# Minibinder variants against a Helotiales NAD(P)-binding domain-containing protein

The target was an NAD(P)-binding domain-containing protein from Helotiales: MHFLILGASGRTGSLVLAEALSQNHTVTALARNPSSIPEAPGLTVIKGTPSSSSDLTTVFTTGPKIDAVLVTLSSSRASDSPFAASTSPPDFLKNVISTVTQSMAAHGVKKIVYMSAFGVGSSNGALWLPMRLLINNSTMGKVGFQDHAAAEEVLKASGLEYSVVRSAMLKEGEKKSVVEYGAEGKGMGHLPGCTRKSVAGFMVELAERKKWENKVAVICN

The starting minibinder was: LIKELRRIKRDDKEFKKLFVEAARFEADKGLSPEERERRTEKFERKVRKVANRLIENRDKVAKQ

This is the structural model for those sequences.
Amino acid sequence: MHFLILGASGRTGSLVLAEALSQNHTVTALARNPSSIPEAPGLTVIKGTPSSSSDLTTVFTTGPKIDAVLVTLSSSRASDSPFAASTSPPDFLKNVISTVTQSMAAHGVKKIVYMSAFGVGSSNGALWLPMRLLINNSTMGKVGFQDHAAAEEVLKASGLEYSVVRSAMLKEGEKKSVVEYGAEGKGMGHLPGCTRKSVAGFMVELAERKKWENKVAVICN
Amino acid sequence: LIKELRRIKRDDKEFKKLFVEAARFEADKGLSPEERERRTEKFERKVRKVANRLIENRDKVAKQ
Repeated sequence: MHFLILGASGRTGSLVLAEALSQNHTVTALARNPSSIPEAPGLTVIKGTPSSSSDLTTVFTTGPKIDAVLVTLSSSRASDSPFAASTSPPDFLKNVISTVTQSMAAHGVKKIVYMSAFGVGSSNGALWLPMRLLINNSTMGKVGFQDHAAAEEVLKASGLEYSVVRSAMLKEGEKKSVVEYGAEGKGMGHLPGCTRKSVAGFMVELAERKKWENKVAVICN
Repeated sequence: LIKELRRIKRDDKEFKKLFVEAARFEADKGLSPEERERRTEKFERKVRKVANRLIENRDKVAKQ
């Protein structure tokens, strides 16, 4: 298959790229800084931003037909601290996903896999109470999770074949099987995690298969 | 996030106290529903205070 990856230079996005290539898929990556993505067989890097309709038109009209769009974008902060200042524009994910889904519809690209987070939307109530209160009062919750929630609503209204992956807390480690929960993620315990490699493997699996179609999955391992 | 939470817990005594309080709160199986709700509201006020301080102090650290 041929995938478009948005966010391929990020920590999870680079692993989605590596996973897709290792499974003999080919990839177009749209990146503001193409040099941030190492060259590889089966990879085409296009300079641009998913905020630009013209850049997306270039991506969808040049090269192989895109079978699915894989999104690992997140709003950014000054550091990994959940309290660090936001460095993204307001509604960044909402607006990017609105532009991406409209361009997909205009070019007959139907499938999108979106990386969100456990604790977003209907999964907020399943967070362990102290963690829920901490997140909801942090920059990560007030800006990042709220932006993810808005982007998920755009996906649900898009008419596309979407899948939302709400990953438990990201950690480093090997690719392992994930435990799959419904959209609320009830029953995962206090501090569930998921390795970034496992998230990457699951996202590529969803892009390949008719699994979690038009649904939201919470995952951990 | 886990790595950052651990770092903040090491570097901020009030944040560390929140985790200790959360563990004690959860371990207390004798709480009535009303007592649990009251302690939850008190705990949330503490969480909000610590979170706001950490947000306000981020720029000071960035300038060093």

All structures and binding effects here were predicted by a model, so experiments might show something different.

Mutant 1. The short version for p.Ile55Ala: binding was predicted to worsen. Ile55, on the binder's second helix, had rested against target Phe83, and with alanine the model could not place the binder reliably. A lone methyl group probably covered too little of that aromatic ring.

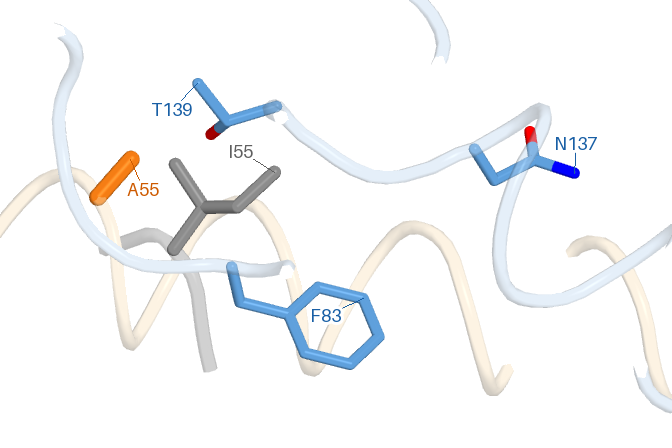
The p.Ile55Ala site, with the old side chain gray, the new one orange, and target Phe83, Asn137 and Thr139 blue. The close-ups each come from a single predicted structure, whose polar contacts are dashed; the text goes by what most predictions agree on, which may be fewer bonds.

Mutant 2. In the modelled complex, p.Glu44Ser was an affinity-reducing change. Glu44, on the second helix, had lain against target Leu133, and the serine mutant had no dependable binding position. Glutamate's carbon stem can meet a hydrophobic neighbor, which serine may have been too short to reach.

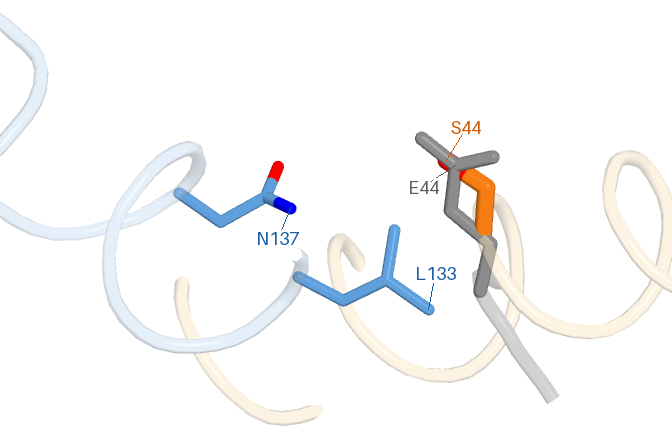
The p.Glu44Ser site beside target Leu133 and Asn137.

Mutant 3. After p.Leu54Ile and p.Ile55Leu, predicted binding moved downward relative to the working design, still the starting sequence. Both original residues had touched target Phe83. Swapping them preserved hydrophobicity but left the docking uncertain, suggesting that side-chain shape mattered here.

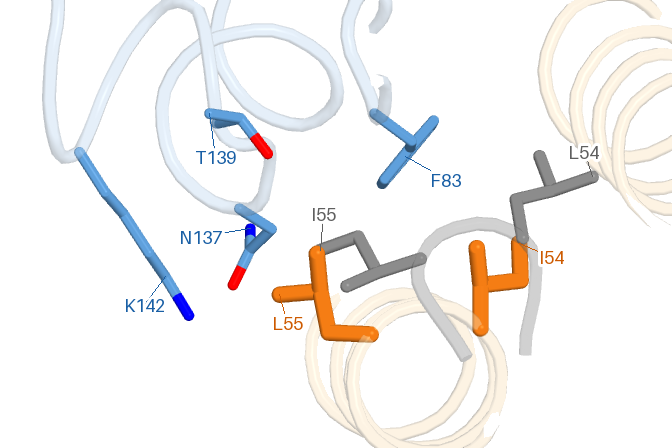
The p.Leu54Ile and p.Ile55Leu sites with target Phe83, Asn137, Thr139 and Lys142.

Mutant 4. Combining p.Phe25Tyr with p.Ile55Met was a loss for predicted binding. Phe25, on the first helix, had only grazed target Leu129, while Ile55 had met target Phe83. No reliable complex emerged to show whether the added hydroxyl or the flexible methionine was responsible.

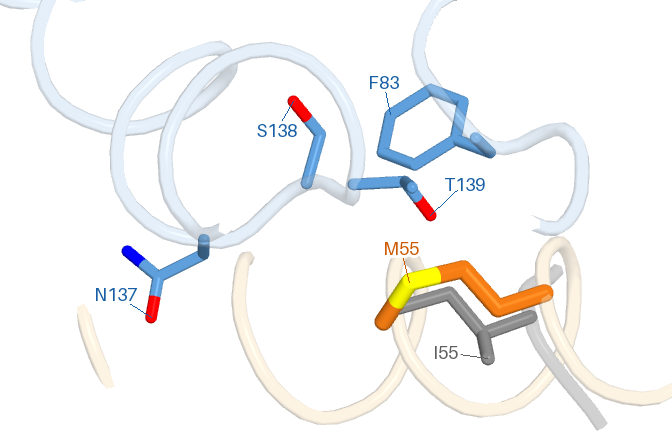
The p.Ile55Met site with target Phe83, Asn137, Ser138 and Thr139.

Mutant 5. For this binder, p.Leu1Tyr with p.Arg48Asp greatly hindered modelled binding. The binder's N-terminal Leu1 had nestled among target Pro82, Met140 and Met169, and its second-helix Arg48 had leaned on target Asn137. Either a bulky ring or a short acid could have disturbed that fit, but the mutant's placement was too uncertain to tell.

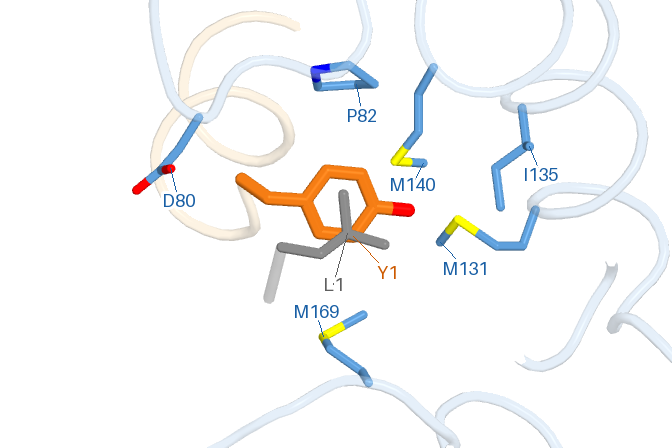
The p.Leu1Tyr site with target residues including Pro82, Met140 and Met169.

Mutant 6. For p.Phe43Leu, the predicted binding verdict was strongly favorable. Phe43, on the second helix, had touched target Pro130 and Leu133, whereas leucine kept only Leu133. Elsewhere, binder Phe19 gained contact with target Trp128 and Pro130, and binder Leu5 with Leu134, while binder Thr40 and Val47 lost Leu129 and Leu134, respectively. The smaller side chain may have let the first helix settle closer to the target. This mutant became the working design.

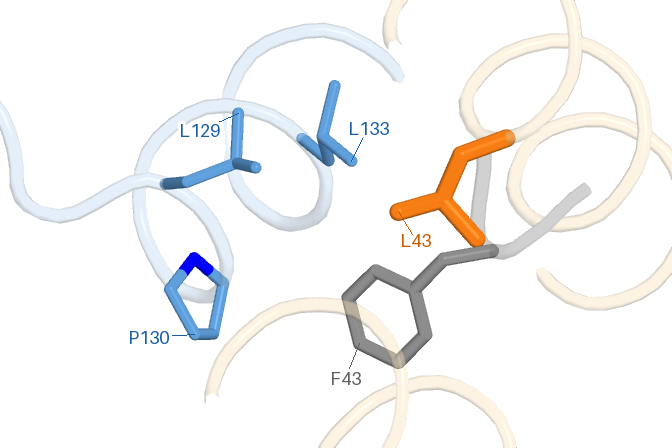
The p.Phe43Leu site beside target Leu129, Pro130 and Leu133.

Mutant 7. The short version for p.Leu54Phe: likely no change in computed binding. Leucine and phenylalanine both lay against target Phe83, so an aromatic partner apparently offered no advantage over an aliphatic one. The working design kept Leu54.

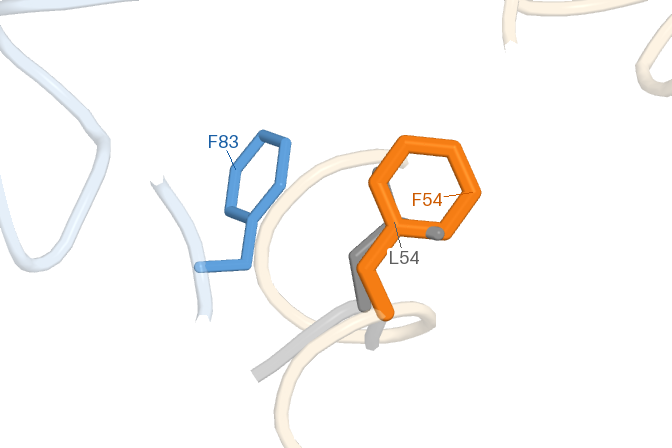
The p.Leu54Phe site beside target Phe83.

Mutant 8. In complex with the target, p.Phe19Val sharply reduced predicted affinity. The first-helix phenylalanine had pressed against target Trp128 and Pro130, but valine scarcely reached Pro130, and binder Glu4 also lost touch with target Asp80. The short, branched side chain probably could not span the gap.

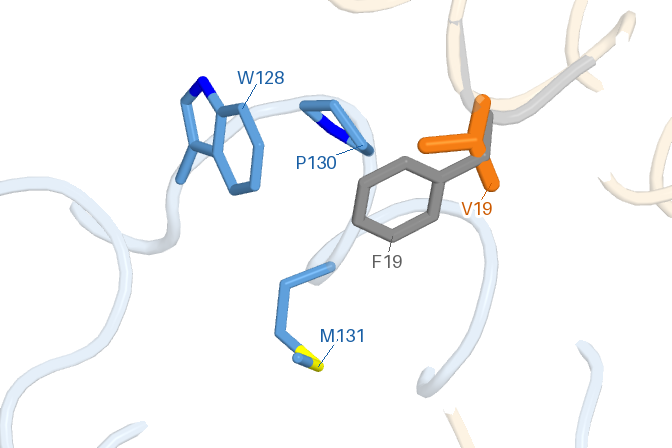
The p.Phe19Val site with target Trp128, Pro130 and Met131.

Mutant 9. Per the model, binding after p.Glu26Val and p.Glu44Ile fell far below that of the working design. There, first-helix Glu26 had lain against target Trp128 and Leu129, hydrogen-bonding to the tryptophan and the leucine's backbone. Binder Glu44 had touched target Leu133 and hydrogen-bonded to Asn137. Neither hydrophobic side chain could make such bonds, a plausible reason why the mutant found no convincing fit.

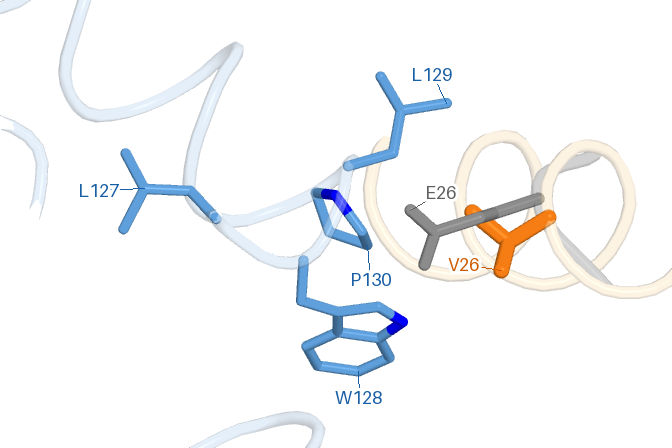
The p.Glu26Val site, overlaid on the earlier design's pose, with target Leu127, Trp128, Leu129 and Pro130.

Mutant 10. Together, p.Ile2Glu and p.Ile55Glu were a loss for computed binding. Binder Ile2 had touched target Met169, but glutamate there found no steady partner. Glu55 traded packing against target Phe83 for a salt bridge to Lys142. Binder Val47 gained target Asn137, while Leu1 left target Pro82, Met140 and Met169. The new charge pair apparently did not repay the lost hydrophobic contact.

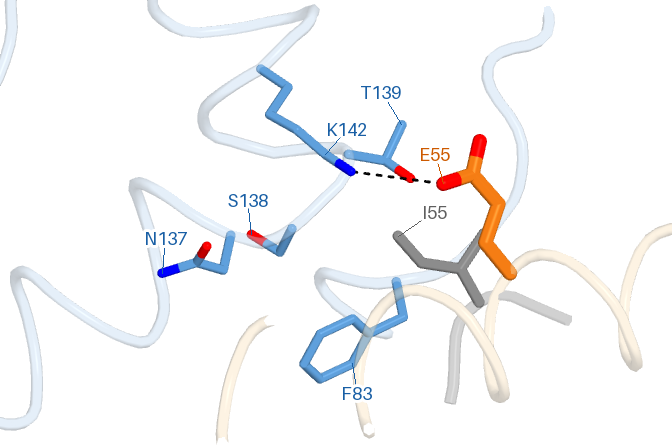
The p.Ile55Glu site with target residues including Phe83 and Lys142.

Mutant 11. For this binder, p.Leu1Tyr with p.Ala22Met severely hindered predicted binding. Leu1 had sat among target Pro82, Met140 and Met169, and first-helix Ala22 against target Pro130. Both replacements added bulk, so crowding was possible, though the model gave no trustworthy arrangement in which to check.

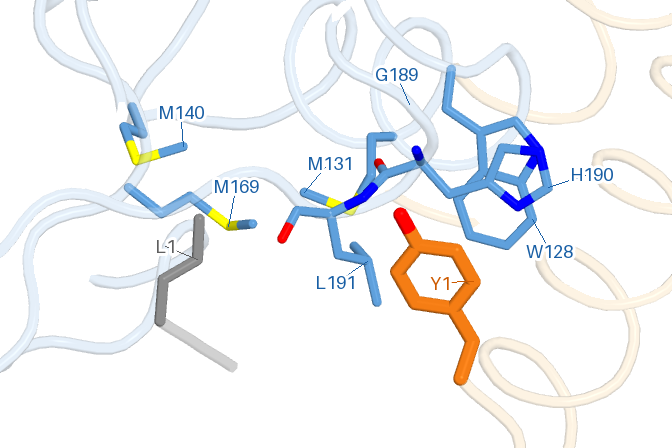
The p.Leu1Tyr site, overlaid on the earlier design's pose, with target residues including Met131, Met140 and Met169.

Mutant 12. For p.Phe19Glu with p.Arg48Thr, the computed verdict was strongly unfavorable. Phe19 had covered target Trp128 and Pro130, and Arg48 had hydrogen-bonded to target Asn137. The mutant could not be docked with confidence. A charge facing that nonpolar patch may have been costly, as may threonine's shorter reach.

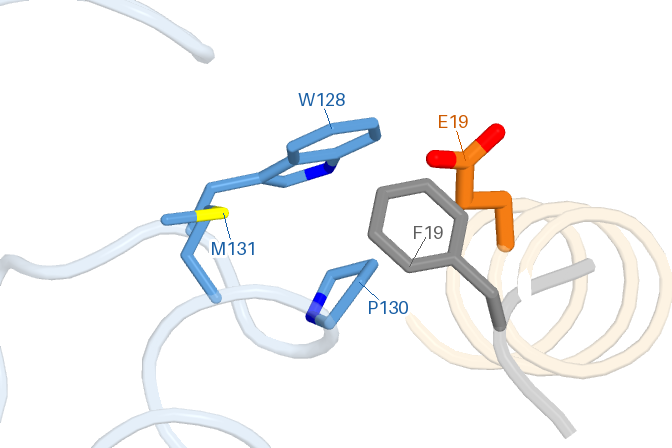
The p.Phe19Glu site, overlaid on the earlier design's pose, with target Trp128, Pro130 and Met131.

Mutant 13. The short version for p.Ile55Leu alone: binding was expected to be worse. Leucine still met target Phe83, but contacts shifted elsewhere. Binder Leu5 lost target Met131 and Leu134, and Arg48 lost its hydrogen bond to target Asn137. In exchange, binder Leu1 reached Met131, Val47 reached Asn137, and Arg58 hydrogen-bonded to Thr139 on the target. Moving the side chain's branch point may have nudged the whole binder.

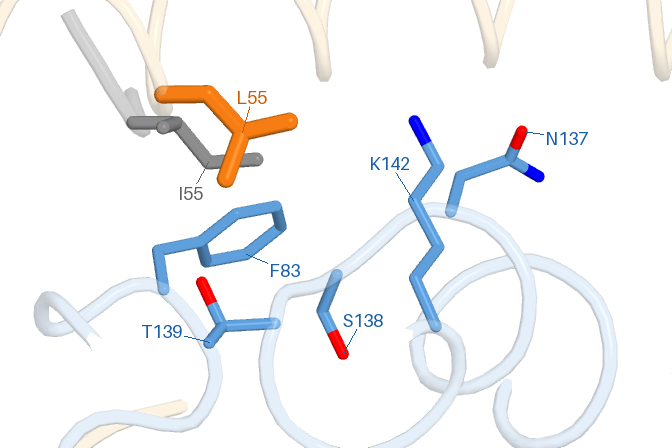
The p.Ile55Leu site with target residues including Phe83, Asn137 and Thr139.

Mutant 14. In the modelled complex, p.Leu54Ile with p.Arg58Tyr was an affinity-enhancing change. Ile54 maintained the contact with target Phe83. Farther along the second helix, Arg58 had touched target Ala85, whereas tyrosine lay across Ser81, Phe83 and Ala84 and hydrogen-bonded to Ser81. Binder Val47 and Ile55 gained target Asn137 and Ser138, respectively, while Leu1 lost its packing. A hydroxyl-bearing ring seemed well suited to this partly polar loop, although neither mutation was tested alone. Both entered the working design.

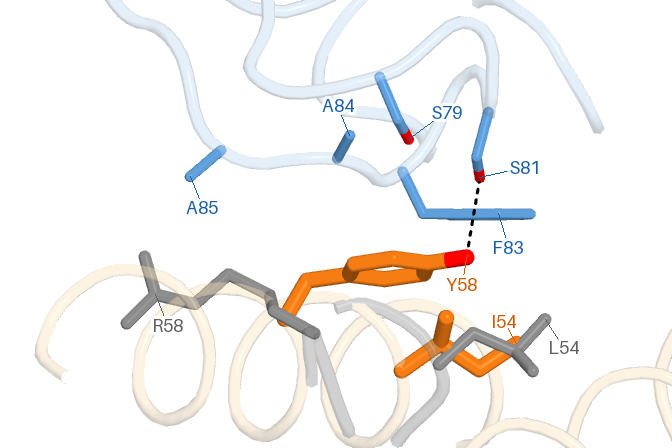
The p.Leu54Ile and p.Arg58Tyr sites with target Ser79, Ser81, Phe83, Ala84 and Ala85.

Mutant 15. After p.Arg48Gln and p.Ile55Val, predicted binding moved steeply downward from the new working design. Binder position 48 only brushed target Asn137 before and after. Val55 kept target Phe83 but lost Ser138, and binder Ala51 slipped off Phe83. Looser packing may have contributed, though these modest shifts did not fully explain so large a drop.

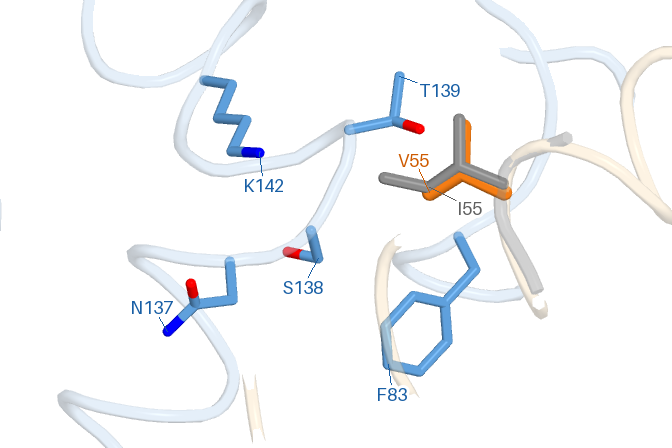
The p.Ile55Val site with target residues including Phe83, Asn137 and Ser138.

Mutant 16. Pairing p.Phe19Met with p.Phe25Leu was a gain for predicted binding. Phe19 had by now been touching target Trp128, Pro130 and Met131, and methionine retained only Pro130. Leu25 rested on target Leu129, as phenylalanine had. The slimmer side chains may have fitted more comfortably, but the contacts did not explain the gain or assign it to either mutation. Both were carried forward.

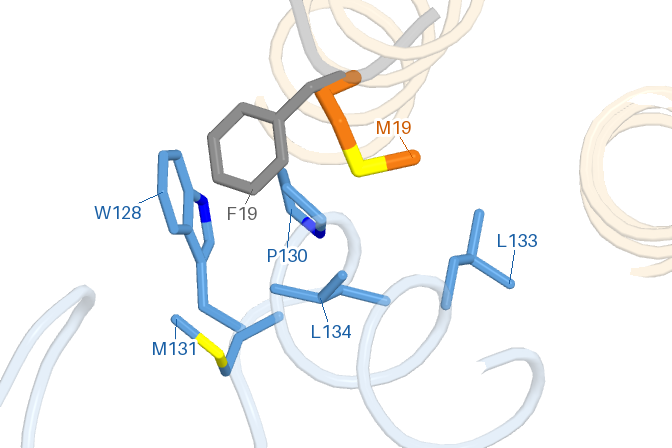
The p.Phe19Met site with target residues including Trp128, Pro130 and Met131.

Mutant 16 was the best design overall, predicted to bind far better than the start and modelled with a confident interface. It carried p.Phe19Met, p.Phe25Leu, p.Phe43Leu, p.Leu54Ile and p.Arg58Tyr.

Its sequence was: LIKELRRIKRDDKEFKKLMVEAARLEADKGLSPEERERRTEKLERKVRKVANRIIENYDKVAKQ

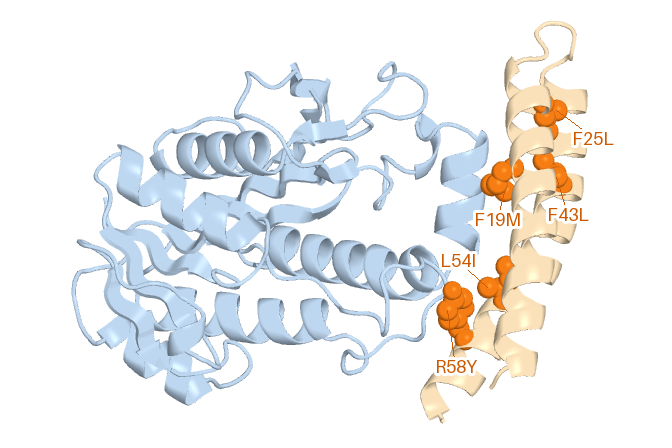
The whole final complex, with the target pale blue, the binder pale orange, and side chains that differ from the start as orange spheres.

The predictions favored a binder that covered two largely hydrophobic areas of this target. The first centered on target Phe83, surrounded by binder Phe15, Ala51, Ile54, Ile55 and Tyr58. Isoleucine was preferred at position 55, where every mutant carrying a replacement fared worse. Position 54 accepted several hydrophobic side chains, and isoleucine there did well alongside a tyrosine at 58 that could hydrogen-bond to target Ser81.

The second area ran from target Trp128 to Leu134. Here the predictions favored leucine over phenylalanine at binder position 43 and a long nonpolar side chain at 19, with Met19 and Leu25 the best pairing tried. Binder Ala22, Ala23, Thr40 and Val47 filled in around them. Hydrogen bonds completed the interface, from binder Glu26 to the target's Leu129 backbone, Glu44 to target Asn137, and Asn52 to target Lys142. The early contacts of binder Leu1 were absent from the best design.

The clearest changes to avoid, by these predictions, were shortening the side chains at binder positions 19, 44 and 55 to valine, serine and alanine, or shifting the branch at 55. Acids at 2, 19, 48 or 55, extra bulk at 1 or 22, other replacements of Arg48, and hydrophobic substitutes for Glu26 and Glu44 were also disfavored, but only in paired mutations, so their separate costs remained unknown.